# Designing a minibinder for a YHS domain-containing protein

A loop tyrosine, with a broad ring for packing and a hydroxyl for hydrogen bonding, marks this site on the YHS domain-containing protein of Prochlorothrix hollandica. All structures and binding effects described here are computed, not measured.

Target sequence: MTSETTSETTSETTSETTTETTLAAEADRPPAYFTTPAGVAIDGTDAVAYFTEGKPRAGSPEFSYDWQGATWQFSSADHRDRFQANPEAYAPQYGGYCAWAVSQGYKAPTDPTAWSIVEGKLYLNYDRRIQQRWEKDIPGFIALANDLWTQVMEMEVP

Starting binder: QKFEEYSLESQALVEAFNEILEEDTGMRFSEKIKEFLARAIQKNPKLRREYEKYYKEYLARQAAKQ

Modelled complex:
């Protein structure tokens, strides 16, 4: 009678479902990520290189992966394969739009050289000047951007 | 009454912010973005404090132009 599984299934039932739902909704929405006119994410910059090399690296069409409506380019097959295995581990926060701008309630494009990794997450900014504003209170701007992102993601770029 | 005053004040904050942003980056907000921001400022005290800070900066810049 006690054939109830005693396993702690709590680890499996959390936020995973929301990710799947989000994928279904993307077909009819604004682009999920900042891209060039040709649909290339973050100006063709290798998102994995930020984490493995601590600097931006130009990606190549030779090593690409289509994900979330964008073409992601990498500097090696290894980096492409790492991204493909777990894109959320490497993709920039806020769709690759300017983290400071999102904290102020709007979207803006980004410069791949104006980057920061904070607590294992990639953030991009419009340029170095805007990044300097963001650096004045990184935790505060992240908290504010997280609070606003679901509304801002639906907006057009100015 | 409160609805209108709230909206006008928030609009002024957004206009001042856009002046600063345009001077620094050349970026200009559409009217749709300005309306969104004015409403967001009313709902989010932390965001409003950011815009109030930039309003002070805007006034300082205007005074320096005189």
């Amino acid at each position: 009678m006690t054939s109830e599984t005693t396993s702690e299934t709590t680890s499996e039932t959390t936020s995973e479902t929301t990710t799947e739902t989000t994928l279904a909704a993307e077909a009819d929405r604004p682009p999920a990520y900042f891209t060039t006119p040709a649909g290339v994410a973050i100006d063709g910059t290798d998102a994995v290189a930020y984490f493995t090399e601590g600097k931006p690296r130009a990606g190549s069409p030779e090593f690409s992966y289509d994900w979330q409506g964008a073409t992601w380019q990498f500097s090696s097959a290894d980096h492409r394969d790492r991204f493909q295995a777990n894109p959320e581990a490497y993709a920039p926060q806020y769709g690759g739009y300017c983290a400071w701008a999102v904290s102020q309630g709007y979207k803006a494009p980004t410069d791949p050289t104006a980057w920061s990794i904070v607590e294992g997450k990639l953030y991009l900014n419009y340029d170095r000047r805007i990044q300097q504003r963001w650096e004045k209170d990184i935790p505060g701007f992240i908290a504010l951007a997280n609070d606003l992102w679901t509304q801002v993601m639906e907006m057009e770029v100015p | 009454q409160k609805f209108e005053e709230y909206s006008l004040e928030s609009q002024a904050l957004v206009e001042a912010f856009n002046e600063i942003l345009e001077e620094d980056t050349g970026m200009r907000f559409s009217e749709k973005i300005k309306e969104f921001l004015a409403r967001a400022i009313q709902k989010n005290p932390k965001l409003r404090r950011e815009y109030e800070k930039y309003y002070k900066e805007y006034l300082a810049r205007q005074a320096a132009k005189q």

The binder has three helices and 66 residues. Every swap is in the binder, and every residue numbered 100 or higher belongs to the target. Each candidate is built on the baseline, the best design so far, and its swaps carry forward only if it becomes the new baseline.

## Candidate 1

Q: Met27, in the binder's first loop, rests against the target's Tyr106, Ala108, Tyr126 and Pro158. What does swapping methionine 27 to phenylalanine do?

A: It is predicted to destabilize the complex. The ring keeps those partners and adds Pro109, but Asp24 loses its backbone hydrogen bond to Arg129, and Leu47 leaves Leu144. Flexible methionine probably fits with less disturbance elsewhere.

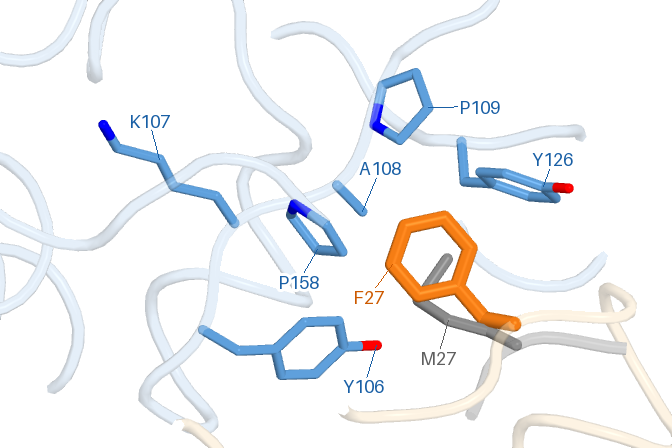
Methionine 27 to phenylalanine near Tyr106, Tyr126 and Pro158, with the old side chain gray, the new one orange and target residues blue. These views use one predicted model apiece and draw its polar contacts as dashes; the discussion ignores those that don't recur across predictions.

## Candidate 2

Q: Loop residues Ser30 and Asn44 hydrogen-bond to Glu156 and Asp147 respectively, and Glu50 in helix 3 to Gln104. What about serine 30 to histidine, asparagine 44 to histidine and glutamate 50 to glutamine?

A: Strong destabilization is predicted, and the binder cannot be placed reliably. Disrupted hydrogen bonding is plausible, though no single swap can be blamed.

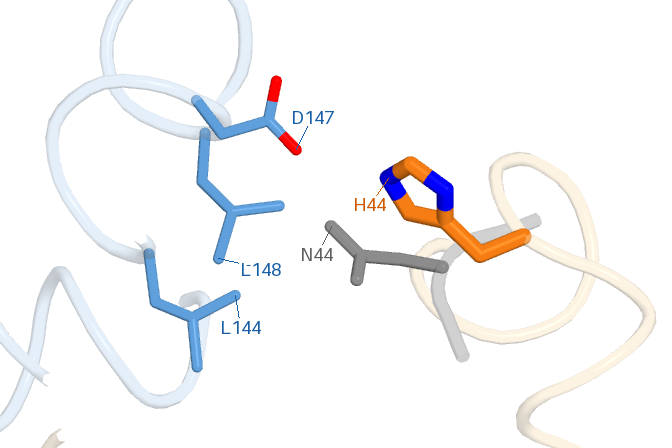
Asparagine 44 to histidine, overlaid on the baseline pose near Leu144, Asp147 and Leu148.

## Candidate 3

Q: Thr25 (helix 1) touches Tyr126, Phe36 (helix 2) meets Gln151 and Met155, and Lys46 (helix 3) lies on Leu144. What follows from threonine 25 to leucine, phenylalanine 36 to tryptophan and lysine 46 to histidine?

A: Predicted stability hardly moves. Leu25 adds Ile130, Trp36 keeps the same partners, and His46 only grazes Leu144. Small gains and losses may cancel.

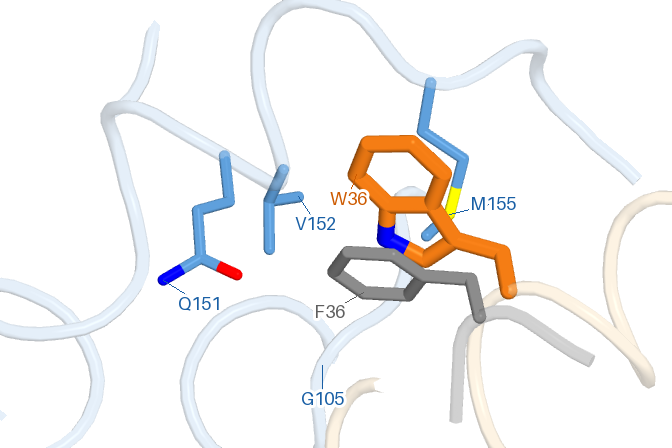
Phenylalanine 36 to tryptophan beside Gln151, Val152 and Met155.

## Candidate 4

Q: Lys32 in helix 2 has no lasting contact with the target. How does lysine 32 to tyrosine fare?

A: The swap is predicted to destabilize the complex greatly, leaving no dependable pose. The contacts do not explain why.

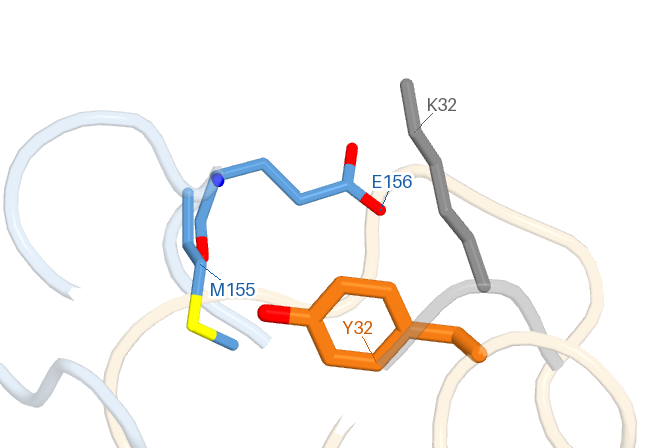
Lysine 32 to tyrosine, overlaid on the baseline pose near Met155 and Glu156.

## Candidate 5

Q: Loop residue Phe29 contacts Tyr106 and Pro158. In helix 3, Leu47 meets Gln104, Leu144 and Leu148, and Tyr54 meets Trp100. What about phenylalanine 29 to isoleucine, leucine 47 to methionine and tyrosine 54 to glutamate?

A: Together they are predicted to destabilize the complex severely, and the binder's position becomes uncertain. Removing two aromatic rings may cost too much packing.

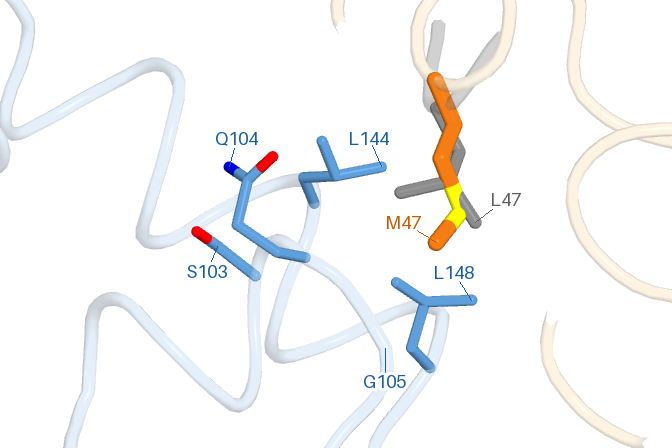
Leucine 47 to methionine, overlaid on the baseline pose near Gln104, Leu144 and Leu148.

## Candidate 6

Q: What does phenylalanine 29 to leucine do alone, replacing the ring that lies against Tyr106 and Pro158?

A: A large destabilization is predicted. Leu29 keeps Tyr106 but misses Pro158. Tyr54 gains contact with Gln104, while Asp24, Ile33 and Tyr51 lose interactions. In this baseline, at least, the ring seems to help seat the binder.

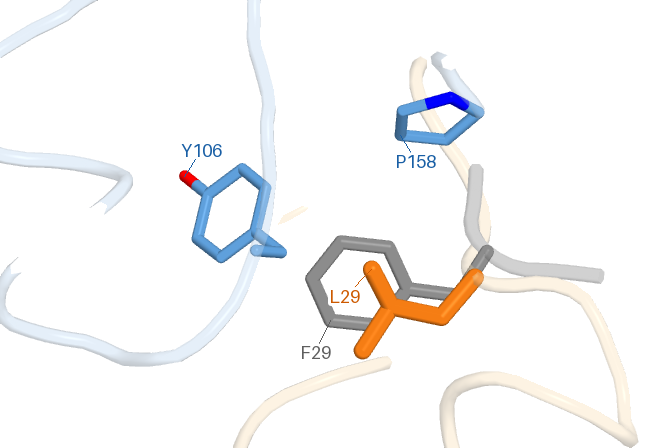
Phenylalanine 29 to leucine beside Tyr106 and Pro158.

## Candidate 7

Q: Phe17 in helix 1 presses against Trp100, Gln104 and Tyr106. What comes of phenylalanine 17 to glutamine?

A: It is predicted to stabilize the complex and joins the baseline. Gln17 only brushes Trp100 and Tyr106, but Tyr54 now hydrogen-bonds to Gln104, and Met27 trades Ala108 for Pro109. Asp24 loses its bond to Arg129. A slimmer, more flexible side chain may let its neighbours settle better.

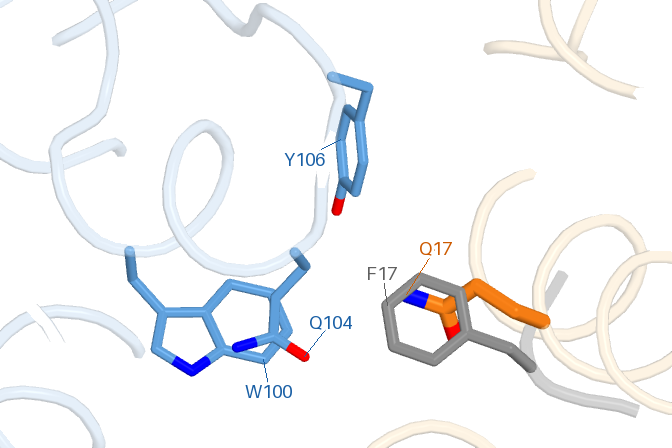
Phenylalanine 17 to glutamine beside Trp100, Gln104 and Tyr106.

## Candidate 8

Q: Gln17 skims Trp100 and Tyr106, Phe29 meets Tyr106 and Pro158, and Ile33 in helix 2 also touches Pro158. What about glutamine 17 to aspartate, phenylalanine 29 to histidine and isoleucine 33 to valine?

A: The prediction is a sharply destabilized complex with no trustworthy arrangement. Thinner hydrophobic cover around Pro158 could contribute.

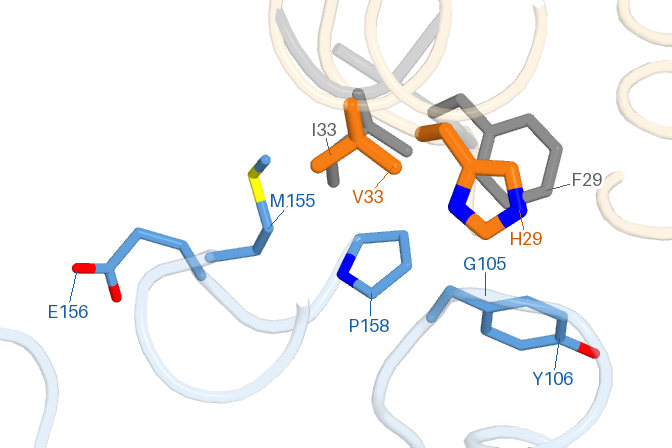
Isoleucine 33 to valine and phenylalanine 29 to histidine, overlaid on the baseline pose near Tyr106, Met155 and Pro158.

## Candidate 9

Q: Tyr51 in helix 3 leans on Gln104 and hydrogen-bonds to its backbone. What does tyrosine 51 to histidine do?

A: Destabilization is predicted. His51 keeps the hydrogen bond but not the packing, and Tyr54 also lets go of Gln104, although Asp24 gains contacts with Arg129 and Arg133. The smaller ring probably covers Gln104 less well.

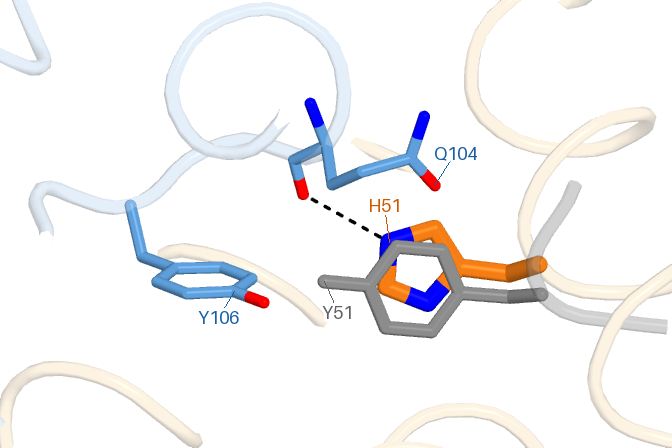
Tyrosine 51 to histidine beside Gln104 and Tyr106.

## Candidate 10

Q: Gln17 grazes Trp100 and Tyr106, Met27 rests on Pro109 and Pro158, and Lys32 now just reaches Glu154. What about glutamine 17 to aspartate, methionine 27 to isoleucine and lysine 32 to glutamate?

A: This set is predicted to destabilize the complex heavily. The binder shifts: Asp17 loses Trp100, Ile27 loses Pro109, and Tyr54 leaves Gln104. Isoleucine's shorter reach, or repulsion between Glu32 and Glu154, may be involved.

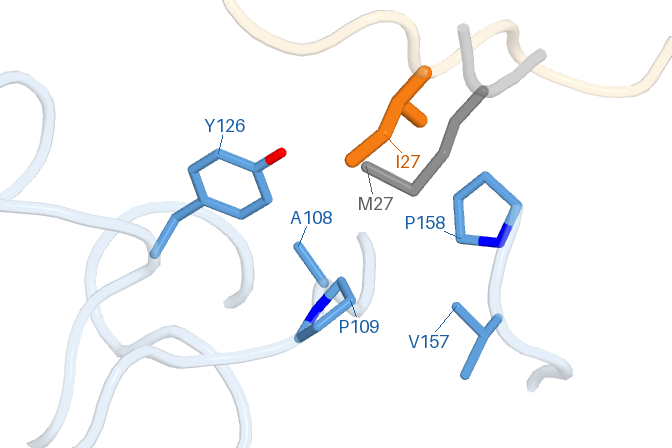
Methionine 27 to isoleucine near Pro109, Tyr126 and Pro158.

## Candidate 11

Q: Gln17 skirts Trp100 and Tyr106, Ile33 touches Pro158, and Leu47 meets Gln104 and Leu148. What follows from glutamine 17 to methionine, isoleucine 33 to phenylalanine and leucine 47 to isoleucine?

A: The complex is predicted to be greatly destabilized. In a shifted pose, Met17 lies on Trp100, Phe33 meets Tyr106 instead of Pro158, and Ile47 loses Gln104. Met27 leaves both prolines, suggesting that the new shapes push the loop out of place.

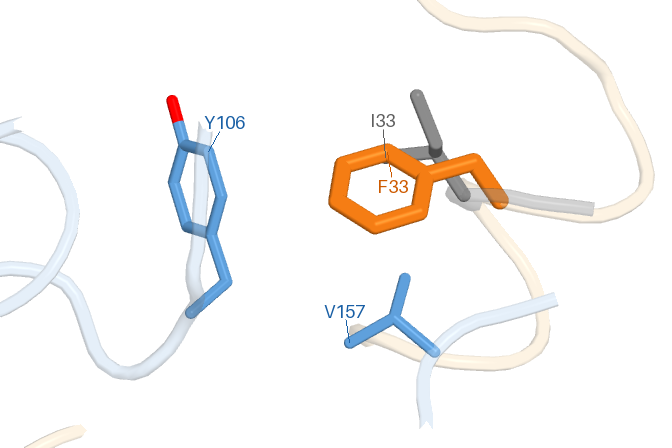
Isoleucine 33 to phenylalanine near Tyr106 and Val157, with the old binder overlaid on the new pose.

## Candidate 12

Q: With Leu47 lying against Gln104 and Leu148, how does leucine 47 to lysine fare?

A: Severe destabilization is predicted, with no well-defined pose. The likely cause is a charge placed against a hydrophobic patch, where it would shed water without gaining a partner.

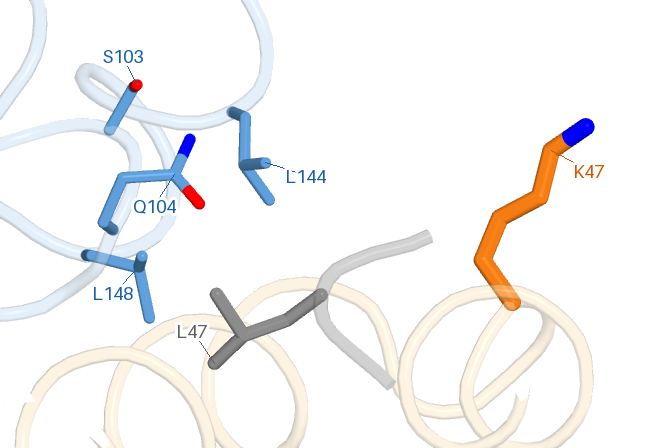
Leucine 47 to lysine, overlaid on the baseline pose near Gln104, Leu144 and Leu148.

## Candidate 13

Q: Lys46 now forms a salt bridge with Asp137 and touches Gly140 and Leu144. What does lysine 46 to arginine do?

A: Predicted stability is essentially unchanged. Arg46 keeps only Leu144, so the salt bridge appears to contribute little.

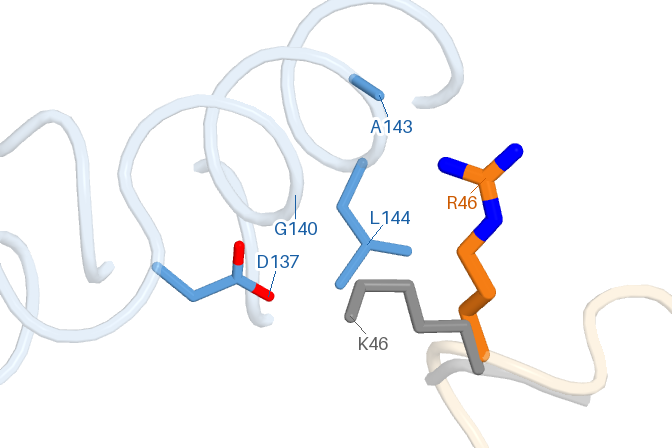
Lysine 46 to arginine near Asp137, Gly140 and Leu144.

## Candidate 14

Q: Leu21 in helix 1 sits on Tyr106. In helix 2, Ile33 meets Pro158 and Ala40 brushes Leu148. What about leucine 21 to lysine, isoleucine 33 to valine and alanine 40 to leucine?

A: They are predicted to destabilize the complex strongly, and no reliable placement emerges. Charge against Tyr106, reduced packing on Pro158 or crowding at Leu148 could each be responsible.

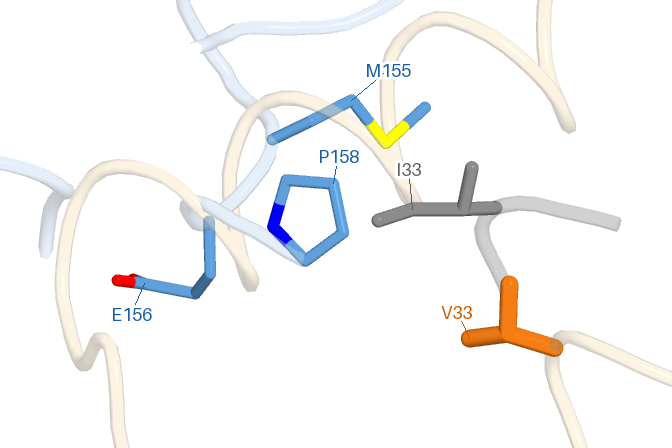
Isoleucine 33 to valine, overlaid on the baseline pose near Met155, Glu156 and Pro158.

## Candidate 15

Q: Ser10 in helix 1 has no regular target partner, Lys46 contacts Asp137, Gly140 and Leu144, and Tyr54 touches Trp100 and hydrogen-bonds to Gln104. What about serine 10 to threonine, lysine 46 to arginine and tyrosine 54 to asparagine?

A: The trio is predicted to stabilize the complex and enters the baseline. Thr10 stays unengaged, Arg46 keeps Leu144 and bonds to the Gly140 backbone, and Asn54 retains the Gln104 bond. Asp24 regains Arg129 and Arg133, and Asn44 regains Asp147. This polar network may explain the gain. Since Arg46 alone makes little difference, the other swaps or the combination probably matter.

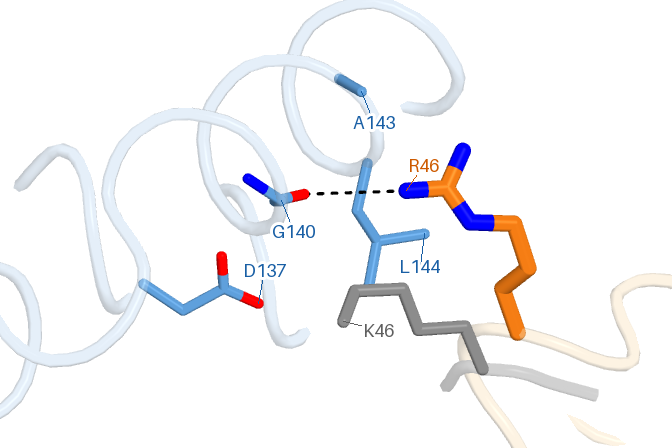
Lysine 46 to arginine beside Asp137, Gly140, Ala143 and Leu144.

## Candidate 16

Q: Gln17 lightly touches Trp100, Gln104 and Tyr106, Ile33 meets Pro158, and Arg46 holds Gly140 and Leu144. What comes of glutamine 17 to arginine, isoleucine 33 to glutamine and arginine 46 to aspartate?

A: Predicted stability stays about level. Arg17 lies against Trp100 and Tyr106 but near the positive Arg133. Gln33 keeps Pro158 and bonds to the Glu156 backbone, and Asp46 keeps Leu144. A new salt bridge from Glu57 to Arg133 may help offset bonds lost by Asp24 and Asn44.

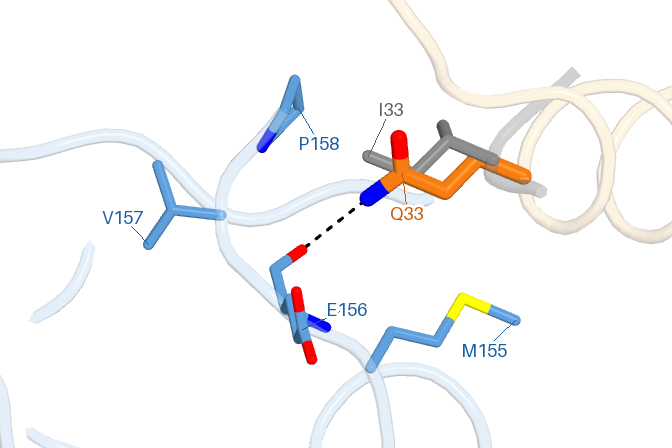
Isoleucine 33 to glutamine beside Met155, Glu156 and Pro158.

## Candidate 17

Q: Gln17 again skims Trp100, Gln104 and Tyr106, Arg46 meets Gly140 and Leu144, and Asn54 bonds to Gln104. What about glutamine 17 to methionine, arginine 46 to aspartate and asparagine 54 to glutamine?

A: A major destabilization is predicted, leaving the pose unresolved. Asp46 is tolerated in the previous candidate, so suspicion falls on the other swaps or the combination.

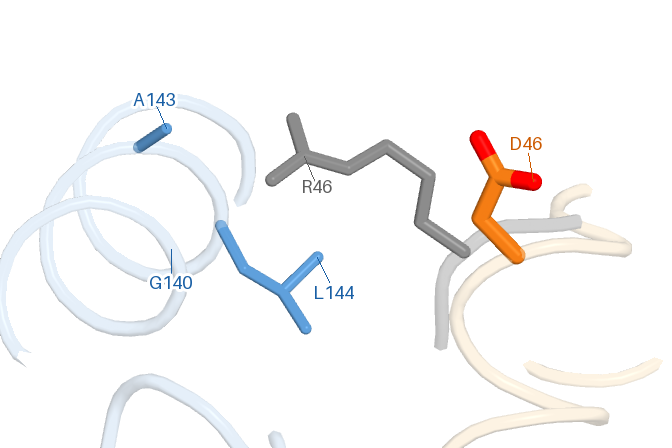
Arginine 46 to aspartate, overlaid on the baseline pose near Gly140, Ala143 and Leu144.

## Candidate 18

Q: Phe29 spans Tyr106 and Pro158, Arg46 contacts Gly140 and Leu144, and Glu50 bonds to Gln104. What follows from phenylalanine 29 to isoleucine, arginine 46 to tyrosine and glutamate 50 to serine?

A: Little change in stability is predicted. Ile29 keeps only Tyr106, Tyr46 grazes Leu144, and Ser50 preserves the Gln104 bond. New hydrogen bonds from Gln17 to Gln104 and Tyr106 may compensate for reduced packing on Pro158.

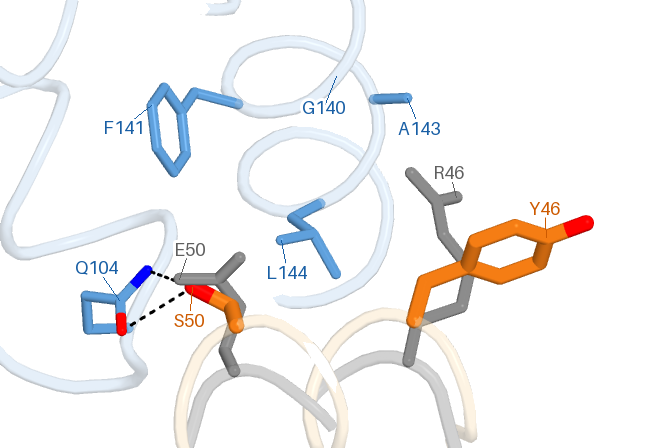
Glutamate 50 to serine and arginine 46 to tyrosine near Gln104, Gly140 and Leu144.

## Candidate 19

Q: Loop residue Arg28 brushes Pro158, Ile33 rests on it, and Asn44 bonds to Asp147. What about arginine 28 to aspartate, isoleucine 33 to leucine and asparagine 44 to arginine?

A: These swaps are predicted to destabilize the complex greatly, with no convincing pose. Negative charge near the target's acidic tail, or an overlong side chain at Asp147, might be the cause.

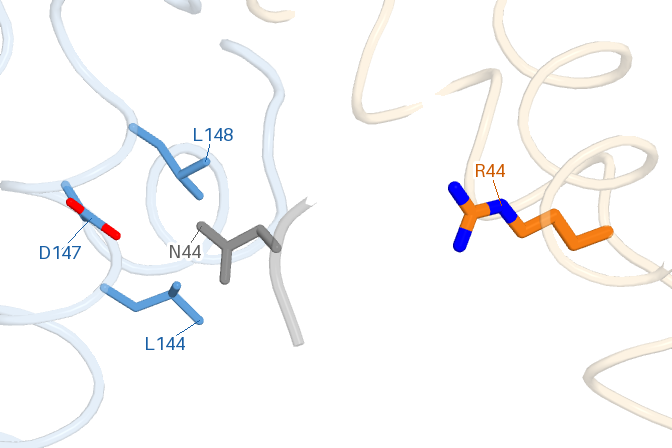
Asparagine 44 to arginine, overlaid on the baseline pose near Leu144, Asp147 and Leu148.

## The resulting design

Candidate 15 is the best overall, with a complex predicted to be far more stable than the starting one. It carries serine 10 to threonine, phenylalanine 17 to glutamine, lysine 46 to arginine and tyrosine 54 to asparagine.

Final sequence: QKFEEYSLETQALVEAQNEILEEDTGMRFSEKIKEFLARAIQKNPRLRREYEKNYKEYLARQAAKQ

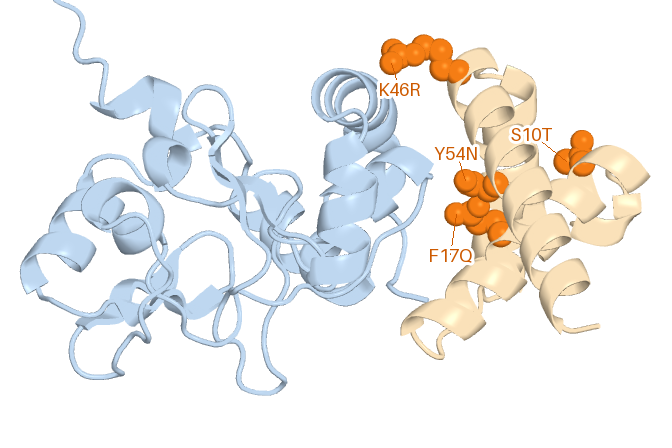
The whole final complex, with the target pale blue, the binder pale orange and side chains that differ from the start as orange spheres.

## What this target wants from a binder

The predictions favor a hydrophobic centre. The binder's Leu21, Met27, Phe29 and Ile33 cover the target's Tyr106, Pro109 and Pro158, Phe36 lies against Val152 and Met155, and Leu47 meets Leu144 and Leu148. Single swaps support flexible methionine at 27, phenylalanine at 29 and nonpolar leucine at 47, although isoleucine at 29 is tolerated in one combination.

Around that centre, they favor polar partners. Glu50, Tyr51 and Asn54 hydrogen-bond to the target's Gln104, with Tyr51 also supplying packing. Asp24 pairs with Arg129 and Arg133, and Asn44 with Asp147. Glutamine is preferred to phenylalanine at 17, while position 46 accepts varied side chains.

The predictions argue against phenylalanine at 27, leucine at 29, lysine at 47 and histidine at 51, and also against tyrosine at 32, even though that position scarcely touches the target.